# Designing an antibody against a DUF4288 domain-containing protein

The target is a DUF4288 domain-containing protein from *Rhodococcus*.

Target sequence: MTQHPTRDQPYFGIAIFELGKNDGVGCFYREDCYLIWAGDPAEAQSKFERKAGEQEYPLGAIDDQSYVKLAHLVDLAPVSDAVHTGTADLYSRHFSNIAAYRTFETLLGGDSIL

Starting antibody, heavy and light variable domains: VH: EVQLQQSGPVLVKPGASVKISCKASGYDFTLFSIHWVRQSNGKSLEWIGRISPNEGDTSYKHNFKDKASLTVDKSSSTAYMELHSLTSEDSAVYYCARIPGNYWGQGTTLTVSS VL: QAVVTQESALTTSPGETVTLTCRSSTGAVTDDDGANWVQEKPDHLFTGLIAGTSNRRPGVPARFSGSLIGDKAALTITGAQTEDEAIYFCALDEDNEDVFGGGTKLTVL

Here is the predicted structure of the unmutated complex.
Amino acid sequence: MTQHPTRDQPYFGIAIFELGKNDGVGCFYREDCYLIWAGDPAEAQSKFERKAGEQEYPLGAIDDQSYVKLAHLVDLAPVSDAVHTGTADLYSRHFSNIAAYRTFETLLGGDSIL
Amino acid sequence: EVQLQQSGPVLVKPGASVKISCKASGYDFTLFSIHWVRQSNGKSLEWIGRISPNEGDTSYKHNFKDKASLTVDKSSSTAYMELHSLTSEDSAVYYCARIPGNYWGQGTTLTVSS
Amino acid sequence: QAVVTQESALTTSPGETVTLTCRSSTGAVTDDDGANWVQEKPDHLFTGLIAGTSNRRPGVPARFSGSLIGDKAALTITGAQTEDEAIYFCALDEDNEDVFGGGTKLTVL
Repeated sequence: MTQHPTRDQPYFGIAIFELGKNDGVGCFYREDCYLIWAGDPAEAQSKFERKAGEQEYPLGAIDDQSYVKLAHLVDLAPVSDAVHTGTADLYSRHFSNIAAYRTFETLLGGDSIL
Repeated sequence: EVQLQQSGPVLVKPGASVKISCKASGYDFTLFSIHWVRQSNGKSLEWIGRISPNEGDTSYKHNFKDKASLTVDKSSSTAYMELHSLTSEDSAVYYCARIPGNYWGQGTTLTVSS
Repeated sequence: QAVVTQESALTTSPGETVTLTCRSSTGAVTDDDGANWVQEKPDHLFTGLIAGTSNRRPGVPARFSGSLIGDKAALTITGAQTEDEAIYFCALDEDNEDVFGGGTKLTVL
């Protein structure tokens, strides 16, 4: 039977994870972006929490040296464009300090965060 | 490590109300909803509802909407369930859970006896 | 109105592989249902085993695995042990609620 998308609509979610090792050396951070299909915002939030929580990897889960820990659920917003074909706007966020962005973004010549 | 610690067993008379607590530790309480489930003598499990710690948003199974009231105290990382107008049919073990990651409290036995 | 169905009872022997299943009345179980598996031992001791279909919770023995098999969620115990005798519940995220199956009593003889 074909998928039935009666009230489902797409949401774009952003989560930040801390990736580290149990040796006291510094850690990295990973930004994940999710496309989440849900019938309303409350369902989208529940699915977002579940998806992000499933990425966690505490010490002892696979080995006793490394972990992945959810640090932030940054945003969850509806996607207004049709995602089914062609191009679509998935997410827009406004900010006022382009210099700070350039410093952060290594693809624009910014500093490494390592 | 994630832990959910519930309040102790309760014995009350029909018509009373009771408030059960669930203290979370080992993670940022604001990241995930707390769910409540009960297990009756017939060993069936019933989902009662959930509460999001950030906004206090709640969702209830239809038949529990007038029976249960969910709240949180972010400063103590504690979720609460108040049960109203108790009858002998409400005698059960009540659990809190964090569904992402599948973490459960130890259960709170409620006995309603005349 | 979703109904989640599990085998009422299964019997196995130590060292055998046993698979418990979890079916939804609304259709095939998918990753969106986020199947969780919970073990209940005497005196209402609940232990989460599997989250999100296949993610084993930390500290859970490697003999427990979760998957989708056909239209159902499945919990497989590879090399069952006597301490695995318990009741196993599955839960699915259906219609913005978590819906539990009736539980499978696993006997290990």

Every structure and binding effect described here is a computer prediction; nothing has been measured in a laboratory. Antibody residues carry the prefix H: (heavy chain) or L: (light chain), numbered sequentially along each chain, and target residues are always called the target's.

## H:L31N

H:L31 sits in the first heavy-chain loop, CDR-H1. What happens when this greasy leucine becomes the polar asparagine, H:L31N?

The swap is predicted to be tolerated, with binding about level with the starting design. The leucine packs against the target's L70 and H72. The asparagine still packs on L70, and its side chain adds hydrogen bonds to the backbone of the target's A71 and L73. The new polar contacts probably make up for the lost greasy ones. With no gain, the starting design remains the working design, leucine included.

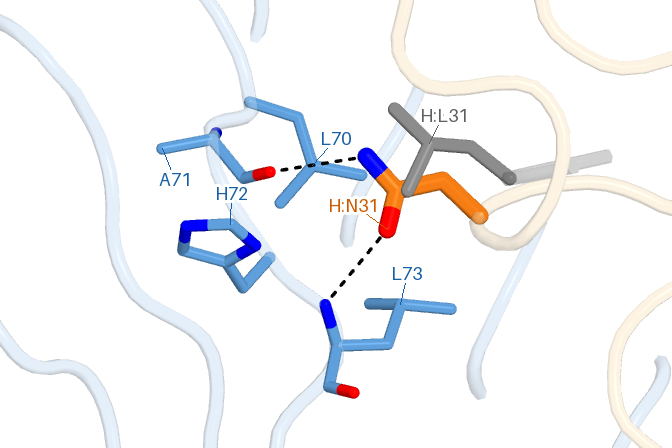
Close-up of H:L31N with the target's L70, A71, H72 and L73; the old side chain is gray, the new one orange and the target's residues blue. Dashes in these pictures mark polar contacts in a single prediction; the text goes by what most predictions agree on, which may be fewer bonds.

## H:P100N

H:P100 lies in CDR-H3, the third heavy-chain loop. Can asparagine take the place of this proline, as H:P100N?

The variant is a far poorer predicted binder than the working design. The proline packs on the target's E49 and R50, neighbours on a helix. With asparagine, the model finds no placement it can trust, so there are no new contacts to read. A likely reason is that a compact, nonpolar side chain suits this spot better than a polar one. Proline stays.

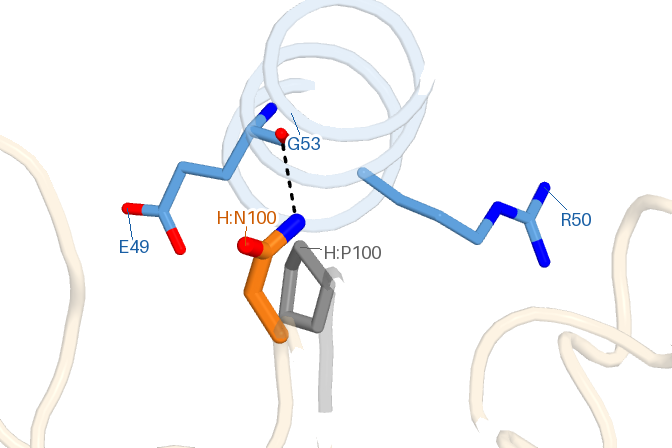
Close-up of H:P100N with the target's E49, R50 and G53.

## H:R98Y

Two positions earlier in CDR-H3 is H:R98. Does an aromatic tyrosine serve as well as the charged arginine, in H:R98Y?

The modelled interaction gets much weaker. In the working design, the arginine forms a salt bridge with the target's E56. Tyrosine carries no positive charge to pair with that glutamate, which probably explains much of the drop. The model no longer offers a dependable pose, so what tyrosine would touch instead is unknown. The working design keeps H:R98.

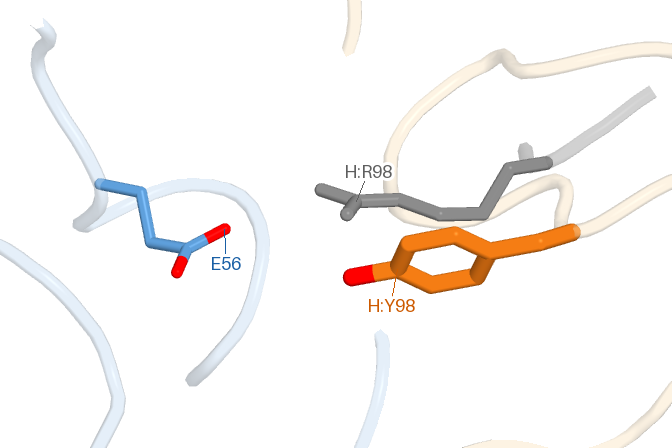
Close-up of H:R98Y with the target's E56.

## L:D33T

L:D33 is in CDR-L1, the first light-chain loop. What does exchanging its negative charge for a small, neutral threonine do, in L:D33T?

The prediction hardly moves. The aspartate makes only glancing contact with the target's R50, and so does the threonine. Elsewhere, H:L31 picks up packing on the target's A71 while L:N96 loses a hydrogen bond to the target's D40. A side chain with so little contact probably has little to lose. The working design is unchanged.

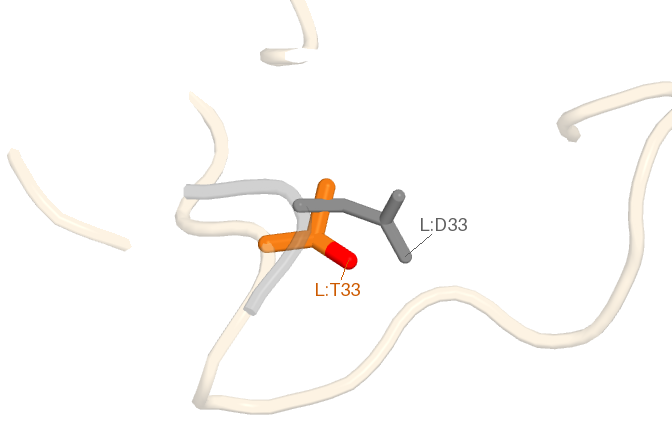
Close-up of L:D33T, where no target residue is close enough to be drawn.

## H:F32W

Next to H:L31 in CDR-H1 is H:F32. How does a larger aromatic side chain fare here, with H:F32W?

The variant falls behind in the prediction, by a clear margin. The phenylalanine packs on the target's E49, G53 and L70. Tryptophan is also aromatic, but the model cannot place the variant with confidence. Its extra bulk may be more than this site accommodates. Phenylalanine remains in the working design.

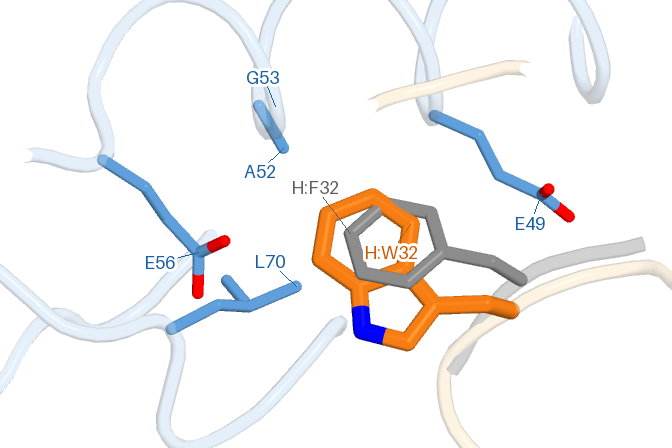
Close-up of H:F32W with the target's E49, A52, G53, E56 and L70.

## H:F32K + L:D33W + L:N96E

This variant combines three swaps: lysine for the phenylalanine in CDR-H1, tryptophan for the aspartate in CDR-L1, and glutamate for L:N96 in CDR-L3. How do they do together?

The combination ranks far lower in the prediction than the working design. Before the swaps, H:F32 packs on the target's E49, G53 and L70, L:D33 only grazes R50, and L:N96 packs on E43 and hydrogen-bonds to D40. Afterwards no reliable pose emerges. Losing the aromatic ring at H:32 may contribute, but the three swaps arrive together and none can be singled out. All three are set aside.

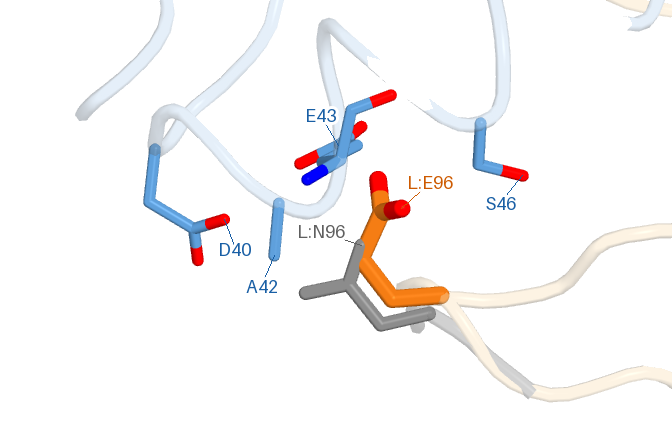
Close-up of L:N96E, laid onto the earlier design's pose, with the target's D40, A42, E43 and S46.

## H:S33N

H:S33 completes a run of three neighbouring CDR-H1 positions. What if this small serine becomes the larger, still polar asparagine, H:S33N?

The swap is predicted to be strongly damaging. The serine hydrogen-bonds to the target's E49 twice over, through its backbone and through its side chain. Asparagine can also form hydrogen bonds, yet the modelled complex loses its well-defined arrangement. Size is the likelier problem: the site seems to favor a small residue. The working design keeps serine.

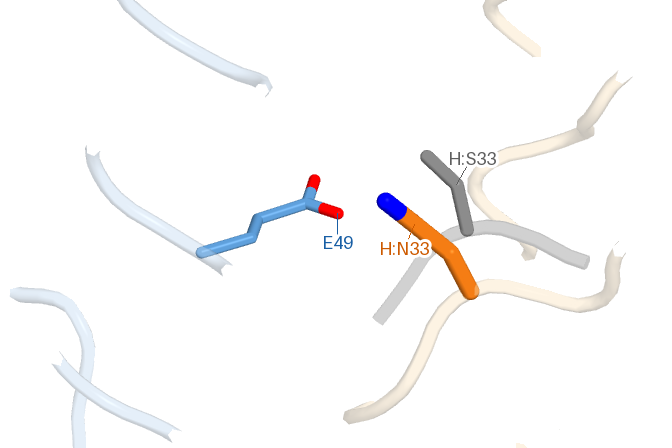
Close-up of H:S33N, laid onto the earlier design's pose, with the target's E49.

## H:S33K

The same serine faces a negatively charged glutamate. Would a positively charged lysine, H:S33K, be a better match?

It is a far poorer predicted binder. The serine's paired hydrogen bonds to the target's E49 are the contacts at stake, and no trustworthy pose shows lysine replacing them. Opposite charge alone does not rescue the swap, perhaps because lysine is much longer than serine. H:S33 stays.

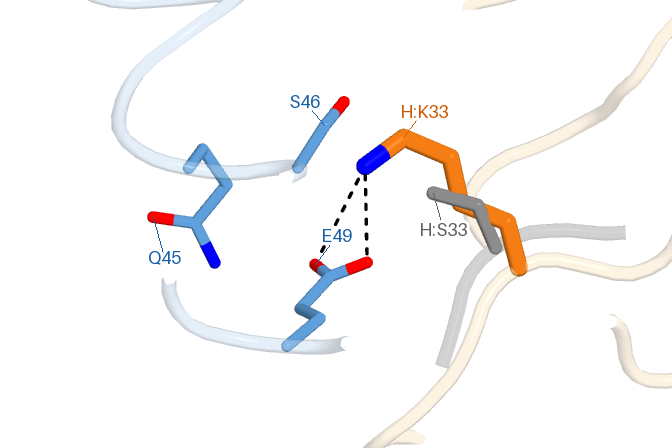
Close-up of H:S33K with the target's Q45, S46 and E49.

## L:G34F

L:G34, in CDR-L1, is a glycine and so has no side chain beyond a hydrogen. What does a phenylalanine do here, in L:G34F?

The swap is predicted to be advantageous, by a clear step. The glycine only brushes the target's R50. The phenylalanine packs on K47, R50 and E54 of the target's helix. The gain probably comes from this added contact surface. L:F34 is carried forward, and the working design now includes it.

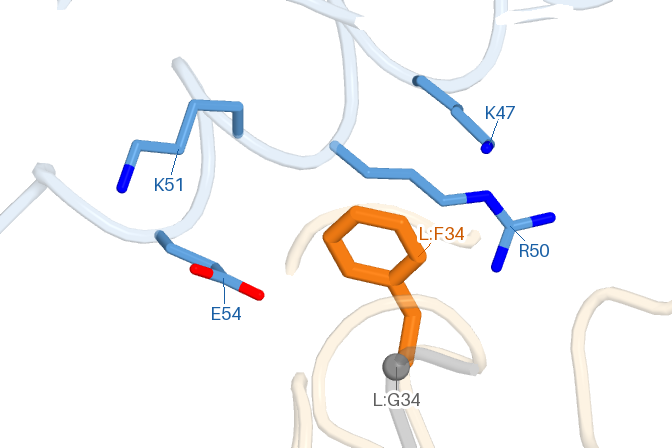
Close-up of L:G34F with the target's K47, R50, K51 and E54.

## L:N96D

L:N96 in CDR-L3 sits beside the target's E43. What follows when it gains a negative charge, as L:N96D?

Modelled binding stays about where it was. The asparagine packs on the target's E43, and the aspartate packs on both A42 and E43. Two negative charges close together might be expected to cost something, but no clear penalty appears, and the contacts do not say why. The working design keeps asparagine.

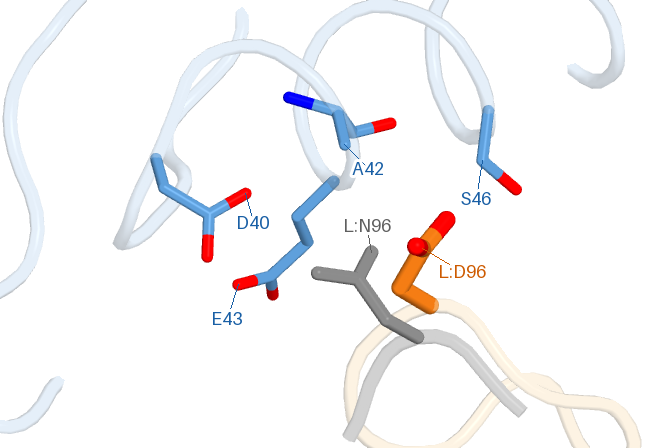
Close-up of L:N96D with the target's D40, A42, E43 and S46.

## H:S33K + L:D32H + L:D98E

Here lysine returns at H:33, now alongside L:F34, with histidine replacing L:D32 in CDR-L1 and glutamate replacing L:D98 in CDR-L3. Does this setting suit the lysine?

The modelled interaction gets plainly weaker. The lysine does form a salt bridge with the target's E49, but in place of the serine's two hydrogen bonds. L:E98 keeps the salt bridge that L:D98 makes with the target's R50, and position L:32 only skims K47 before and after. The whole pose shifts: L:F34 gains a backbone hydrogen bond to R50, while H:P100 loses its packing on E49. That shift may offset the new salt bridge, though the swaps cannot be judged separately. None is kept.

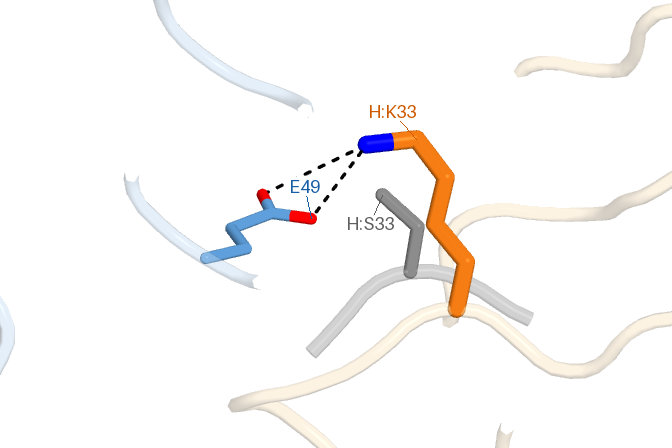
Close-up of H:S33K, from the variant with L:D32H and L:D98E, with the target's E49.

## L:N96S

Back at L:N96, what does a smaller polar residue do, in L:N96S?

This swap is close to neutral in the prediction. Both asparagine and serine pack on the target's E43, and the serine's side chain adds a hydrogen bond to that residue's backbone. The extra bond brings no clear benefit, possibly because the smaller side chain gives up some contact in return. Asparagine remains.

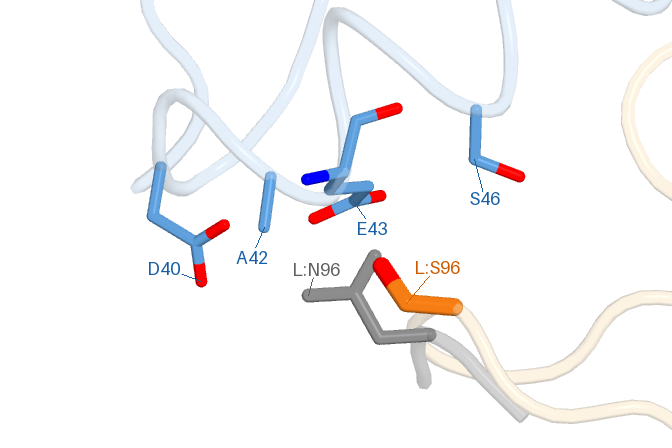
Close-up of L:N96S with the target's D40, A42, E43 and S46.

## H:P100K

H:P100 packs beside one negative and one positive target residue. How does a long, charged lysine do there, as H:P100K?

The variant ranks far below the working design in the prediction. Proline's packing on the target's E49 and R50 gives way to a model with no dependable pose. As with asparagine, the likely trouble is a polar side chain where a compact, nonpolar one fits. The working design retains proline.

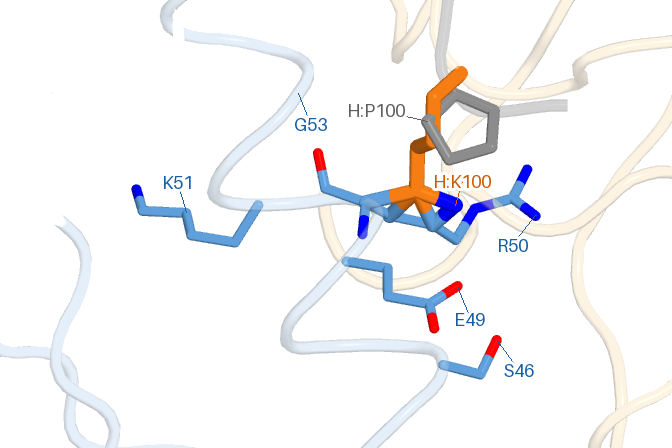
Close-up of H:P100K with the target's S46, E49, R50, K51 and G53.

## H:D28R + H:S33D + L:D32S

This variant reverses a charge at H:D28 in CDR-H1, puts aspartate at H:33, and trades L:D32 in CDR-L1 for serine. What is the combined effect?

Together the swaps are predicted to be severely damaging. H:D28 only grazes the target's A71 and L:D32 only grazes K47, whereas H:S33 holds E49 with two hydrogen bonds. No new contacts can be read with confidence. Aspartate would set a negative charge against the negative E49, a plausible contributor, but the combination does not isolate it. The working design stands.

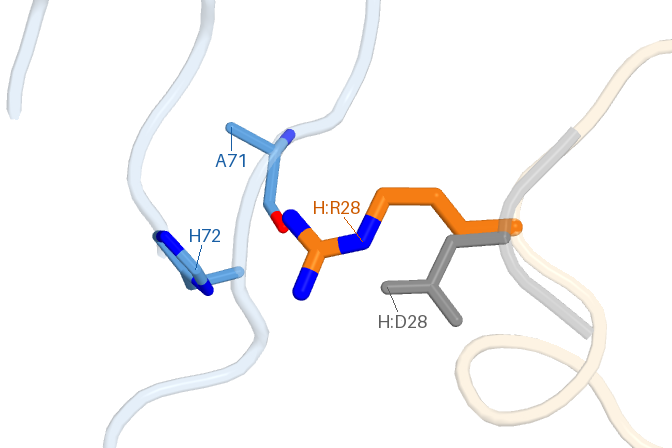
Close-up of H:D28R, laid onto the earlier design's pose, with the target's A71 and H72.

## H:E55F + H:D57Y + L:D95R

Three acidic residues change at once: H:E55 and H:D57 in CDR-H2 become phenylalanine and tyrosine, and L:D95 in CDR-L3 becomes arginine. What does this do to the interface?

The variant comes out clearly ahead in the prediction. None of the three original residues holds a steady contact with the target. Now H:F55 packs on the target's Q45, F48 and L73, and H:Y57 packs on P41, A42 and Q45. L:R95 forms salt bridges with D8 and E43, despite sitting near the like-charged K47. The antibody's own H:R50, unchanged, also gains hydrogen bonds to Q45 and to the backbone of A42, and packs on S46. The broader contact probably drives the gain, but how much each swap adds is unknown. All three join L:F34 in the working design.

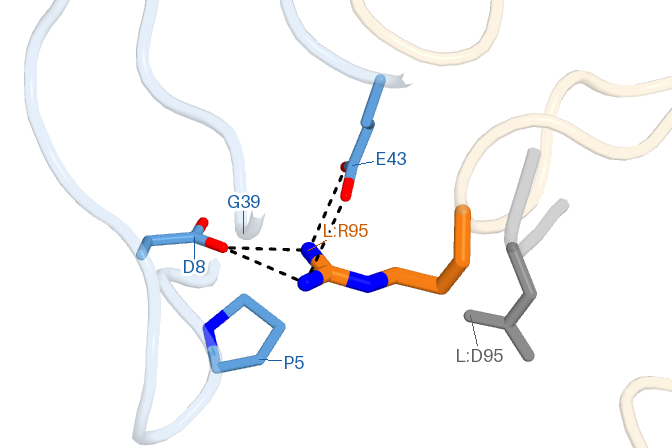
Close-up of L:D95R with the target's P5, D8, G39 and E43.

## L:G52Y

L:G52 is a glycine in CDR-L2, the second light-chain loop. What does a tyrosine bring here, in L:G52Y?

It is a better predicted binder, again by a clear step. The glycine scarcely meets the target's E54, while the tyrosine packs on R50, G53 and E54. L:R95 also adds packing on the target's E43. As at L:34, the likely benefit is an aromatic side chain where there was almost none. L:Y52 is carried forward.

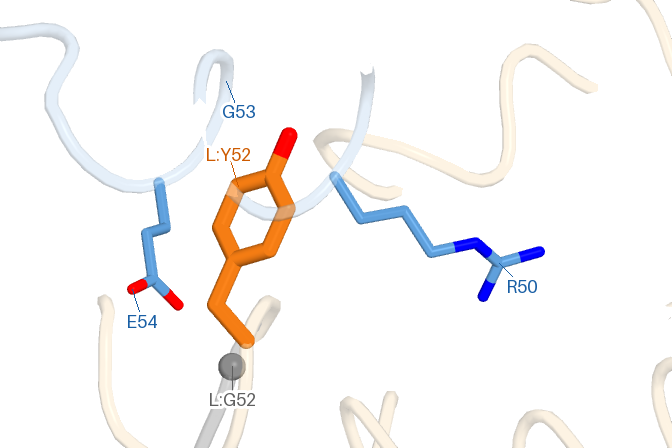
Close-up of L:G52Y with the target's R50, G53 and E54.

## H:S33R + H:P100A + L:F34W

The last variant puts arginine at H:33, alanine at H:100 and tryptophan at L:34. Can the improved interface absorb all three?

The modelled interaction becomes far weaker. The working design has H:S33 hydrogen-bonded to the target's E49, H:P100 packed on E49 and R50, and L:F34 packed on R50. The variant yields no reliable pose. Arginine is much larger than serine, which may hurt as the other large residues at H:33 seem to, but the result cannot be divided among the three swaps. None is adopted.

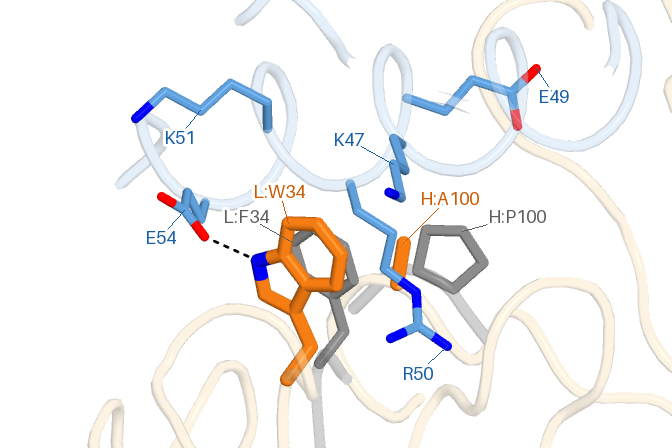
Close-up of L:F34W and H:P100A with the target's K47, E49, R50, K51 and E54.

## The final design

The best design overall is therefore the one carrying L:G34F, H:E55F, H:D57Y, L:D95R and L:G52Y. It is a far better predicted binder than the starting antibody, and its modelled interface is confident.

Final antibody, heavy and light variable domains: VH: EVQLQQSGPVLVKPGASVKISCKASGYDFTLFSIHWVRQSNGKSLEWIGRISPNFGYTSYKHNFKDKASLTVDKSSSTAYMELHSLTSEDSAVYYCARIPGNYWGQGTTLTVSS VL: QAVVTQESALTTSPGETVTLTCRSSTGAVTDDDFANWVQEKPDHLFTGLIAYTSNRRPGVPARFSGSLIGDKAALTITGAQTEDEAIYFCALDERNEDVFGGGTKLTVL

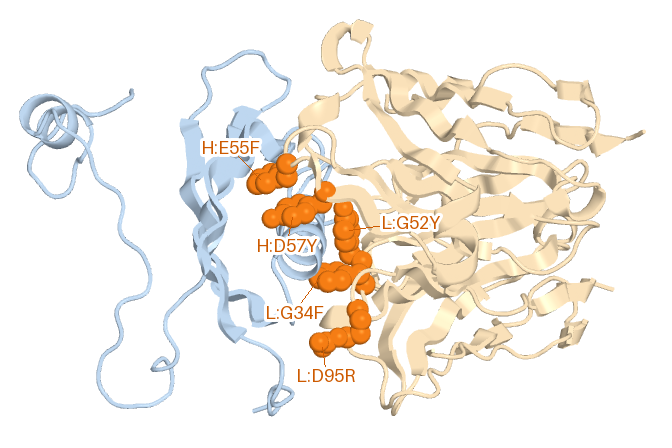
The whole final complex, with the target in pale blue, the antibody in pale orange, and the side chains that differ from the start shown as orange spheres.

## What this target wants from a binder

The predictions favor a binder that grips the target's helical stretch from P41 to E54, with support from the strand around L70 to L73. E49 and R50 sit at the center. For E49, they favor a small serine at H:33: asparagine and lysine are each strongly damaging there alone, and every combination that changes it also loses ground. Beside it, H:100 favors proline over asparagine or lysine; alanine was tried only in company.

H:32 favors phenylalanine, with tryptophan predicted to be worse. H:98 favors a positive charge to meet the target's E56. R50 is met by the acidic L:D93 and L:D98, though neither was tested alone.

The gains come from filling positions that did little. Aromatic side chains at L:34 and L:52 each help on their own. Aromatics at H:55 and H:57, with arginine at L:95 near the target's D8 and E43, help as a group, so their separate worth remains open.

Some positions are forgiving. H:31 accepts leucine or asparagine, L:33 accepts threonine, and L:96 accepts aspartate or serine, all with little predicted change. What the predictions advise against is enlarging H:33, placing polar side chains at H:100, or giving up the charge at H:98.